Nanobody mutations at a helical site on an oxidoreductase

The target was an oxidoreductase, or possibly one domain of it. Its site consisted of helices and adjoining loops, where nonpolar side chains lay among arginines.

Target sequence: MTKIWKEGGFVNDDPWVVETEEVKAGSNEKAILGLDAFLEQAAGGASGLGVLIAPADDVTRLAPHLDRIALVALGFPAFNDGRAFSHASLLRSRLGFEGEVRAVGDVLIDQIPLMLRCGVDSFAVTNATAIKMLSEGRLPGIANHYQPTAKPSTDAKSYSWRRVS

Starting nanobody: QLQLVESGGGLVQPGGSLRLSCEASGFTFGFTIRAWYRQAPGKQRELVALIYSDGGTGYADSVKGRFTISRDNAKNTVYLQMNSLRPEDTAIYYCAKYVIYYDRLPEVYWGKGTPVTVSS

Here is the predicted structure of the unmutated complex.
């Protein structure tokens, strides 16, 4: 019962699957890999990859592979753990990653406004109360309904350590 | 001033071996990753191998099992051992050093390149 939410509403037909020992992406799906598996495939030459960053993972290891990543999923544990917020900030301001950043795991609706400010784009939401509030356009800490934002262009980013206009 | 100097390139027959070296001079603050890239004429530069500060490595699929990256921290040098060379390995080989700073975007530093030609 996981739904993917972005500003502007729930996403239909999201292709991403977080892989575990028990769950593998099907032929019409895209895998979000654990860090070690991602690093092996990215070094091997694969592109368009998803990677899961757990709170204890070293996100700086992604630096040589930023142009091969379509999505970074940040794991939120059941416990209150600030490392995922630090990872989001590191991705955006220290590494300059411009692809999709997704919060997964125990995503709390109260945290969504802060995660948005830290550069998170999408949220894997499993809590029924959170799903209901988001479907009604309710987000804590913002007016009674959120407004659609002008999203950055979806044109392909030229991945570079130097930003080229 | 950080400088990267490659050596060890040259002409070799198919099936042969070469060992490239990249000595870094200068000092950088931050987390670092050392890597080898290559660029054949008319092609984009591609990653060949990299090594992280903790010793973890990664390899392009085209070179796995034939190439080995290693380092000697005392000499501030990384190596690329290239075995079972093929004509397709012909390229200019560049070493790179990624520096991840705590207060600014990462930078990558490049060597001048060392040519490798695999031909009979």
């Amino acid at each position: 019962m996981t739904k993917i939410w972005k500003e502007g509403g729930f996403v239909n037909d999201d292709p991403w699957v977080v892989e575990t020992e028990e769950v593998k992406a099907g032929s019409n799906e895209k895998a979000i890999l654990g860090l070690d598996a991602f690093l092996e495939q990215a070094a091997g030459g694969a592109s368009g990859l998803g990677v899961l960053i757990a709170p204890a993972d070293d996100v700086t290891r992604l630096a040589p592979h930023l142009d091969r990543i379509a999505l970074v999923a940040l794991g939120f544990p059941a416990f209150n753990d600030g490392r995922a917020f630090s990872h989001a900030s590191l991705l955006r301001s220290r590494l300059g990653f411009e692809g999709e950043v997704r919060a997964v795991g125990d995503v709390l609706i109260d945290q969504i406004p802060l995660m948005l400010r830290c550069g998170v784009d999408s949220f894997a939401v499993t809590n029924a109360t959170a799903i209901k509030m988001l479907s009604e356009g309710r987000l804590p800490g913002i007016a009674n309904h959120y407004q659609p934002t002008a999203k950055p262009s979806t044109d392909a980013k030229s991945y570079s350590w130097r930003r080229v206009s | 001033q950080l400088q990267l100097v490659e050596s060890g390139g040259g002409l070799v027959q198919p099936g042969g071996s070469l060992r490239l070296s990249c000595e870094a001079s200068g000092f950088t603050f931050g987390f670092t990753i050392r890597a080898w890239y290559r660029q054949a004429p008319g092609k984009q530069r591609e990653l060949v191998a990299l090594i992280y500060s903790d010793g973890g490595t990664g390899y392009a699929d085209s070179v796995k099992g034939r190439f080995t990256i290693s380092r000697d921290n005392a000499k501030n040098t990384v190596y690329l051992q290239m075995n079972s060379l093929r004509p397709e390995d012909t390229a200019i080989y560049y070493c790179a050093k990624y520096v991840i700073y705590y207060d600014r975007l990462p930078e990558v530093y490049w060597g001048k390149g060392t040519p490798v030609t695999v031909s009979s």

All structures and outcomes here were predicted by computation, and none was measured. Numbering is sequential along each chain and follows no antibody scheme.

At the start, binder Ile33, Leu50 and Tyr98 surrounded target Pro64, while binder Tyr52 and Asp54 engaged target Arg61. CDR3, the third binding loop, covered target Ala63, Arg94 and Leu95.

1. Leu50→Ser + Asp54→Glu was predicted to bind far more weakly than the starting design, which remained the parent, the best design so far. In CDR2, Leu50 had rested on target Pro64 and Asp54 had formed a salt bridge with target Arg61. No reliable pose emerged. Serine offers less nonpolar surface and glutamate moves the charge outward, so either could have been responsible.

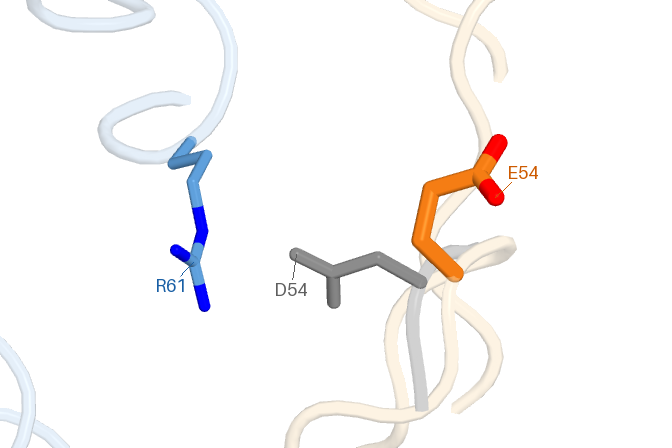
Asp54→Glu laid onto the parent's pose by target Arg61, with the old side chain gray, the new one orange and target residues blue. Each close-up shows one of several predicted models, with close polar atoms joined by dashes; the text counts only contacts that most of the models share.

2. With Leu50→Phe + Pro106→Leu, predicted binding was far weaker. Leu50 had met target Pro64, and CDR3 Pro106 had lain against target Arg94 and Leu95. The design could not be placed confidently. Both replacements were nonpolar but larger, suggesting a problem of fit or loop shape.

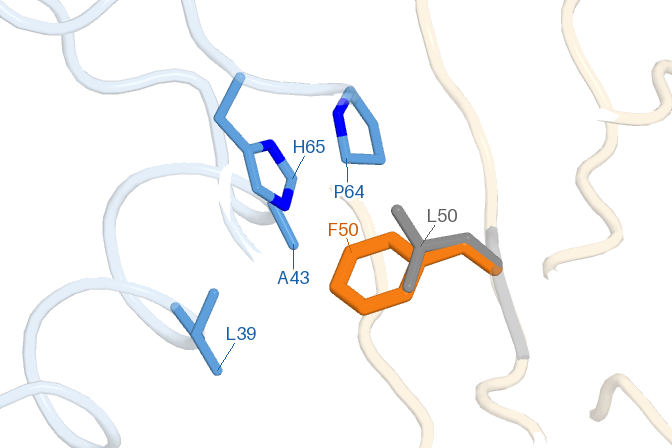
Leu50→Phe on the parent's pose, with target Leu39, Ala43, Pro64 and His65.

3. Tyr52→Arg + Leu105→Asp was expected to bind much more weakly. CDR2 Tyr52 had leaned on target Arg61 and hydrogen-bonded to target His65, while CDR3 Leu105 had skimmed target Ser93 to Gly96. The new pose was uncertain, though bringing two arginines together may have caused repulsion.

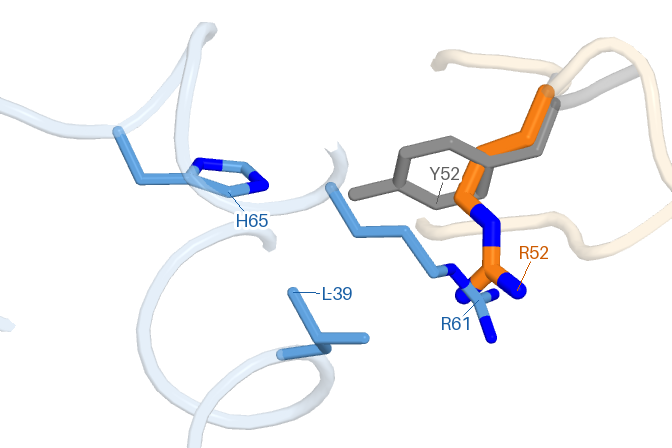
Tyr52→Arg on the parent's pose, with target Leu39, Arg61 and His65.

4. Tyr59→Leu + Ile100→Asn weakened predicted binding greatly, leaving no dependable pose. CDR2 Tyr59 had only grazed target Ala43 and Gly44, whereas CDR3 Ile100 had sat against target Ala63 and Leu95. A polar amide probably suited that nonpolar patch poorly, although neither mutation was tested alone.

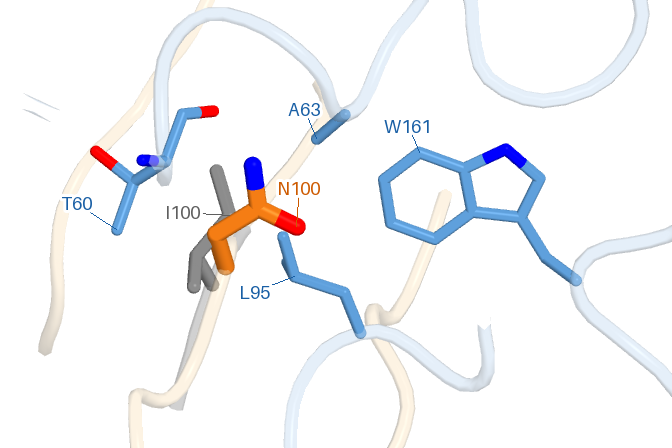
Ile100→Asn on the parent's pose, with target Thr60, Ala63 and Leu95.

5. Gly58→Ile + Leu105→Pro was predicted to bind more tightly and became the parent. In CDR2, Gly58 had scarcely reached target Ala43, but isoleucine packed against target Leu39. Pro105 only brushed target Arg94, and binder Tyr102 lost its backbone hydrogen bond to that residue. The added hydrophobic contact plausibly outweighed the loss, but the credit belonged to the pair.

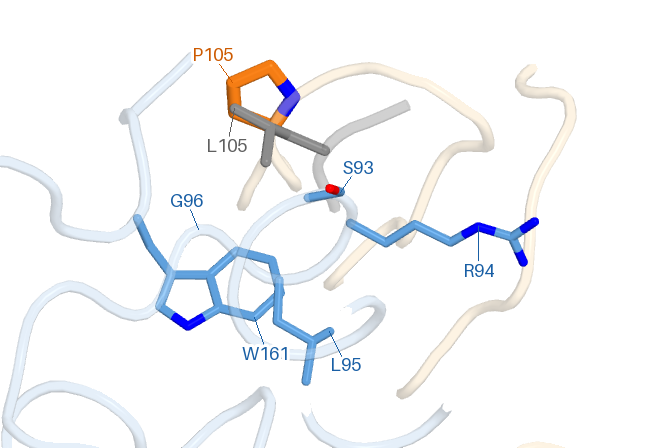
Leu105→Pro beside target Ser93, Arg94, Leu95 and Gly96.

6. With Pro106→Met, the nanobody was predicted to bind more tightly, and the mutation was carried forward. Proline had contacted target Leu95. Methionine kept that contact, reached target Ala63 and formed a backbone-to-backbone hydrogen bond with target Arg94. Its flexible side chain and its backbone NH, which proline lacks, may both have helped. Binder Tyr98 also gained contact with target Ala63, and binder Tyr102 recovered its hydrogen bond.

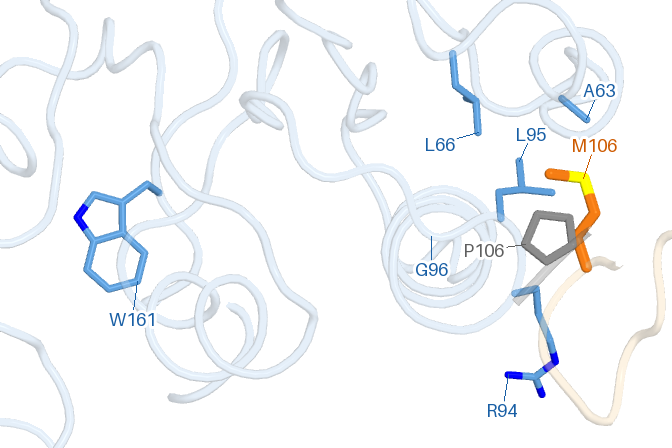
Pro106→Met beside target Ala63, Leu66, Arg94 and Leu95.

7. Tyr52→Phe + Ile58→Glu gave far weaker predicted binding and no trustworthy pose. Phenylalanine lacked the hydroxyl of Tyr52, which had hydrogen-bonded to the backbone of target Arg61. Glutamate put a charge where Ile58 had met nonpolar target Leu39. Either change could have been costly.

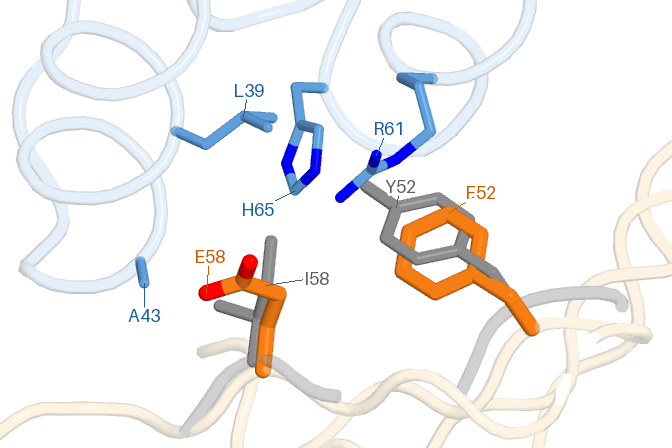
Tyr52→Phe + Ile58→Glu on the parent's pose, with target Leu39, Arg61 and His65.

8. Tyr102→Asp left predicted binding about the same, and the parent was retained. This CDR3 position exchanged a backbone hydrogen bond to target Arg94 for a salt bridge with it. The cost of stripping water from the charges may have offset their attraction.

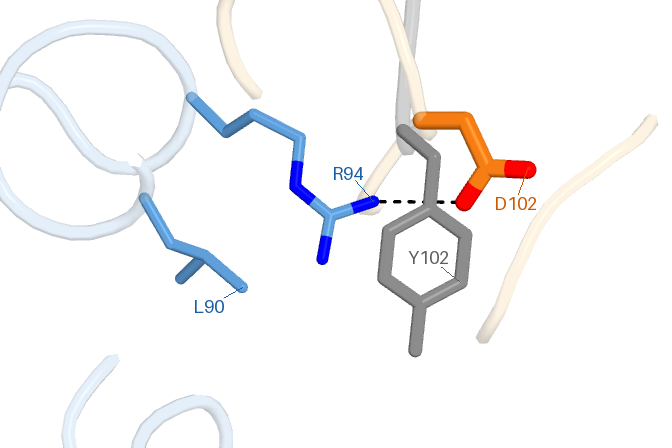
Tyr102→Asp beside target Leu90 and Arg94.

9. For Tyr52→Asp + Ile100→Trp, the prediction was much weaker binding, with the pose unresolved. Aspartate removed the ring that had lain on target Arg61. Tryptophan may have been too bulky for the space Ile100 had filled among target Thr60, Ala63 and Leu95.

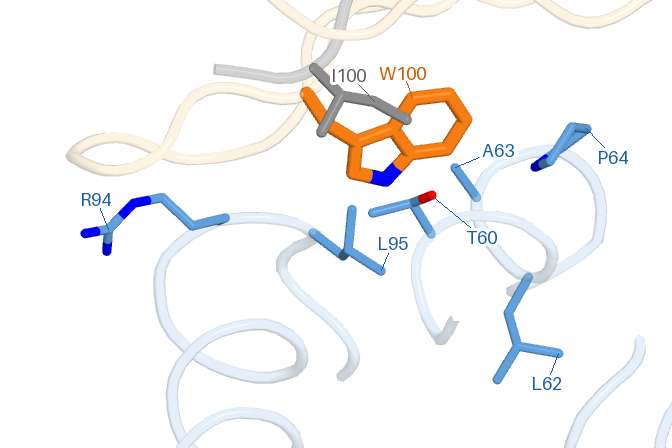
Ile100→Trp on the parent's pose, with target Thr60, Ala63 and Leu95.

10. Ile33→Val + Tyr98→Leu was predicted to bind far more weakly. CDR1 Ile33 and CDR3 Tyr98 had both pressed on target Pro64, with Tyr98 also covering target Ala63. No reliable pose was found, but shrinking both side chains may have loosened the fit around the proline ring.

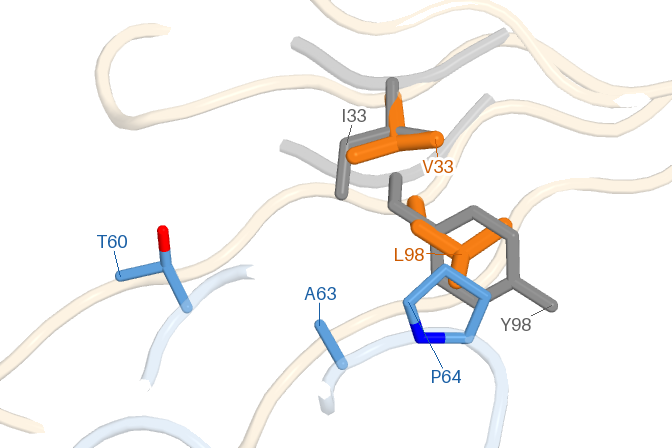
Ile33→Val + Tyr98→Leu on the parent's pose, with target Thr60, Ala63 and Pro64.

11. Phe31→Ile + Pro105→Leu tightened predicted binding and became the parent. CDR1 Phe31 had made no steady contact, and isoleucine only grazed target Thr60 and Arg94. Leu105 settled against target Arg94, which proline had merely brushed. Binder Tyr101 gained a backbone hydrogen bond to that arginine, and binder Met106 reached target Leu66. This design alone could not separate the two mutations.

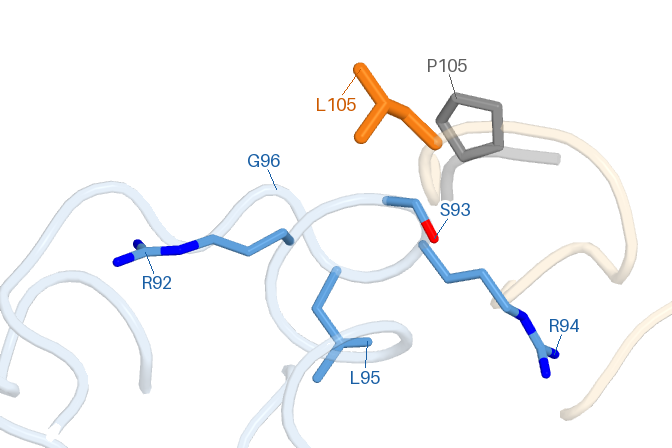
Pro105→Leu beside target Ser93, Arg94 and Leu95.

12. Leu105→Pro was predicted to bind about as tightly as the parent, so leucine stayed. Packing on target Arg94 faded to a light touch, and the new contacts of binder Tyr101 and Met106 disappeared. These evidently added little, which pointed to Ile31 as a source of the preceding gain, although its sparse contacts did not explain why.

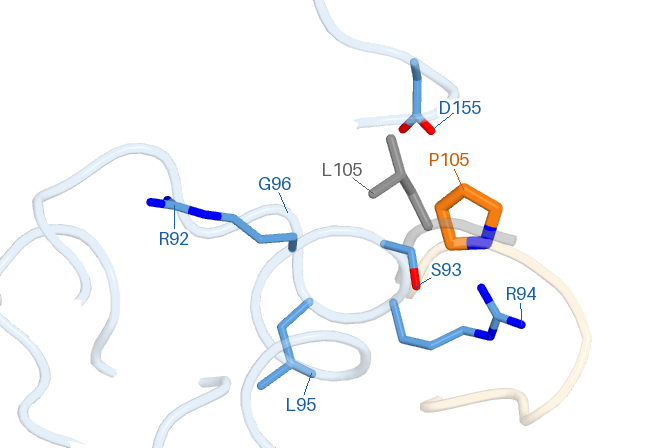
Leu105→Pro beside target Arg92, Ser93, Arg94 and Leu95.

13. With Ile100→Leu + Met106→Ile, the nanobody was predicted to bind more weakly. Position 100 kept target Thr60 and Leu95 but lost Ala63. Position 106 lost target Leu66 while keeping its other contacts. Since the Leu66 contact had seemed dispensable in design 12, altered branching at position 100 was a plausible cause, though not an isolated one.

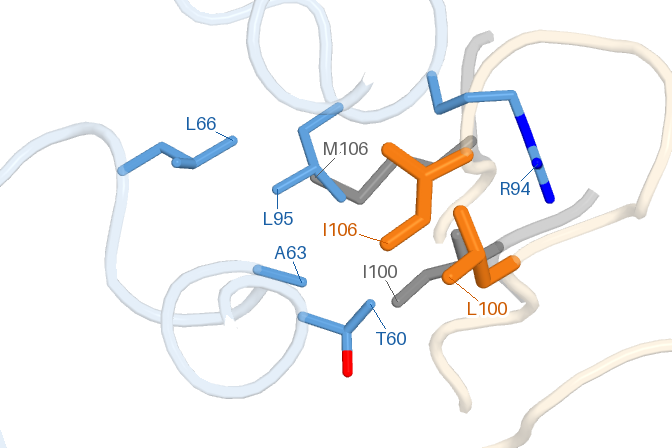
Ile100→Leu + Met106→Ile beside target Thr60, Ala63, Leu66 and Leu95.

14. Ile100→Glu + Tyr102→Asp made predicted binding far weaker and the pose uncertain. Tyr102 had only lightly touched target Arg94 in this parent, and aspartate there had been neutral in design 8. The likelier cause was Glu100, a charge where isoleucine had covered target Thr60, Ala63 and Leu95.

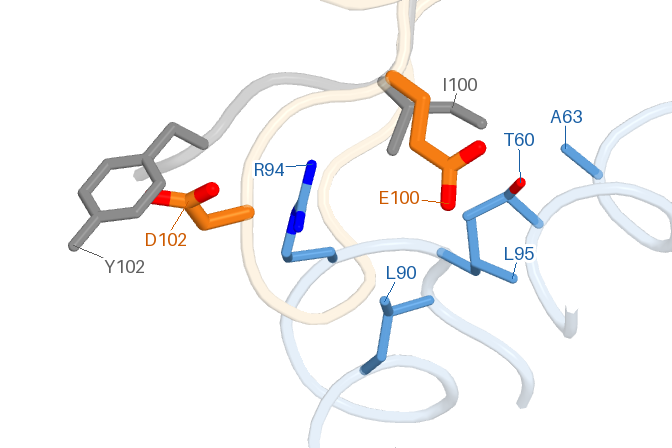
Ile100→Glu + Tyr102→Asp on the parent's pose, with target Ala63, Arg94 and Leu95.

15. Ile100→Thr + Leu105→Ile was expected to bind much more weakly and could not be placed reliably. Leu105 had rested on target Arg94, but that position had tolerated proline. Suspicion therefore fell on threonine, branched like isoleucine yet probably too small and polar for target Ala63 and Leu95.

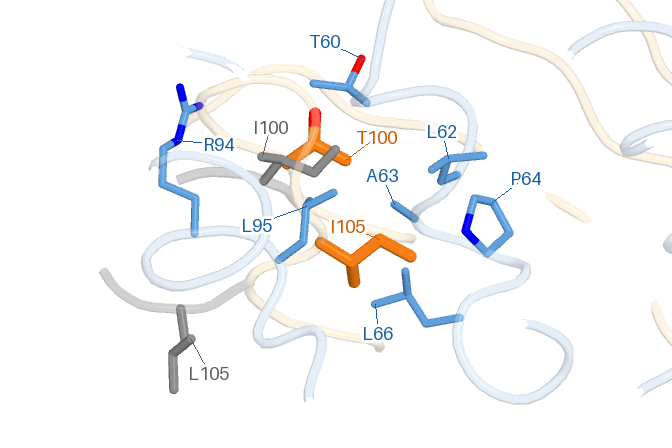
Ile100→Thr + Leu105→Ile on the parent's pose, with target Ala63, Arg94 and Leu95.

16. Ile58→Glu was predicted to bind far more weakly, with no dependable pose. Isoleucine had packed against target Leu39, where a carboxylate was presumably unfavorable. This mutation alone could have accounted for design 7, leaving the value of the binder's Tyr52 hydroxyl unsettled.

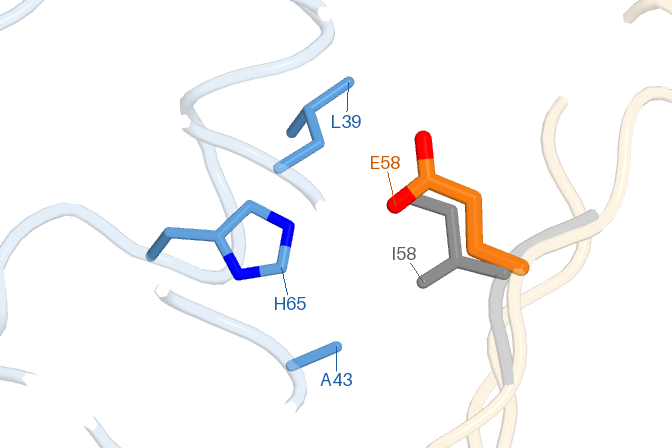
Ile58→Glu on the parent's pose, with target Leu39, Ala43 and His65.

Design 11 was the best overall and was predicted to bind far more tightly than the start, with a confidently modelled interface. Its net mutations were Phe31→Ile + Gly58→Ile + Pro106→Met.

Final nanobody: QLQLVESGGGLVQPGGSLRLSCEASGFTFGITIRAWYRQAPGKQRELVALIYSDGGTIYADSVKGRFTISRDNAKNTVYLQMNSLRPEDTAIYYCAKYVIYYDRLMEVYWGKGTPVTVSS

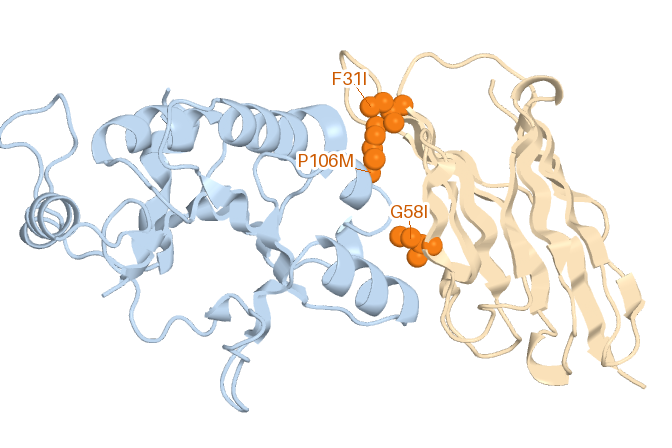
The final complex, with the target pale blue, the binder pale orange and the side chains that differ from the start as orange spheres.

The predictions favored well-fitted nonpolar side chains on the binder: Ile58 against target Leu39, and Ile100 and Met106 over target Ala63 and Leu95, with CDR3 backbone hydrogen bonds to target Arg94. They also favored keeping binder Ile33, Leu50 and Tyr98 around target Pro64, and aromatic Tyr52 and acidic Asp54 by target Arg61, although these were changed only in pairs. Binder Ile31 seemed helpful for unclear reasons, while position 102 tolerated aspartate and position 105 proline.

The clearest thing to avoid was a negative charge at binder position 58. Methionine was preferred over proline at 106, and every design that replaced Ile100, always alongside another mutation, was predicted to bind more weakly, especially with a polar, charged or bulky substitute.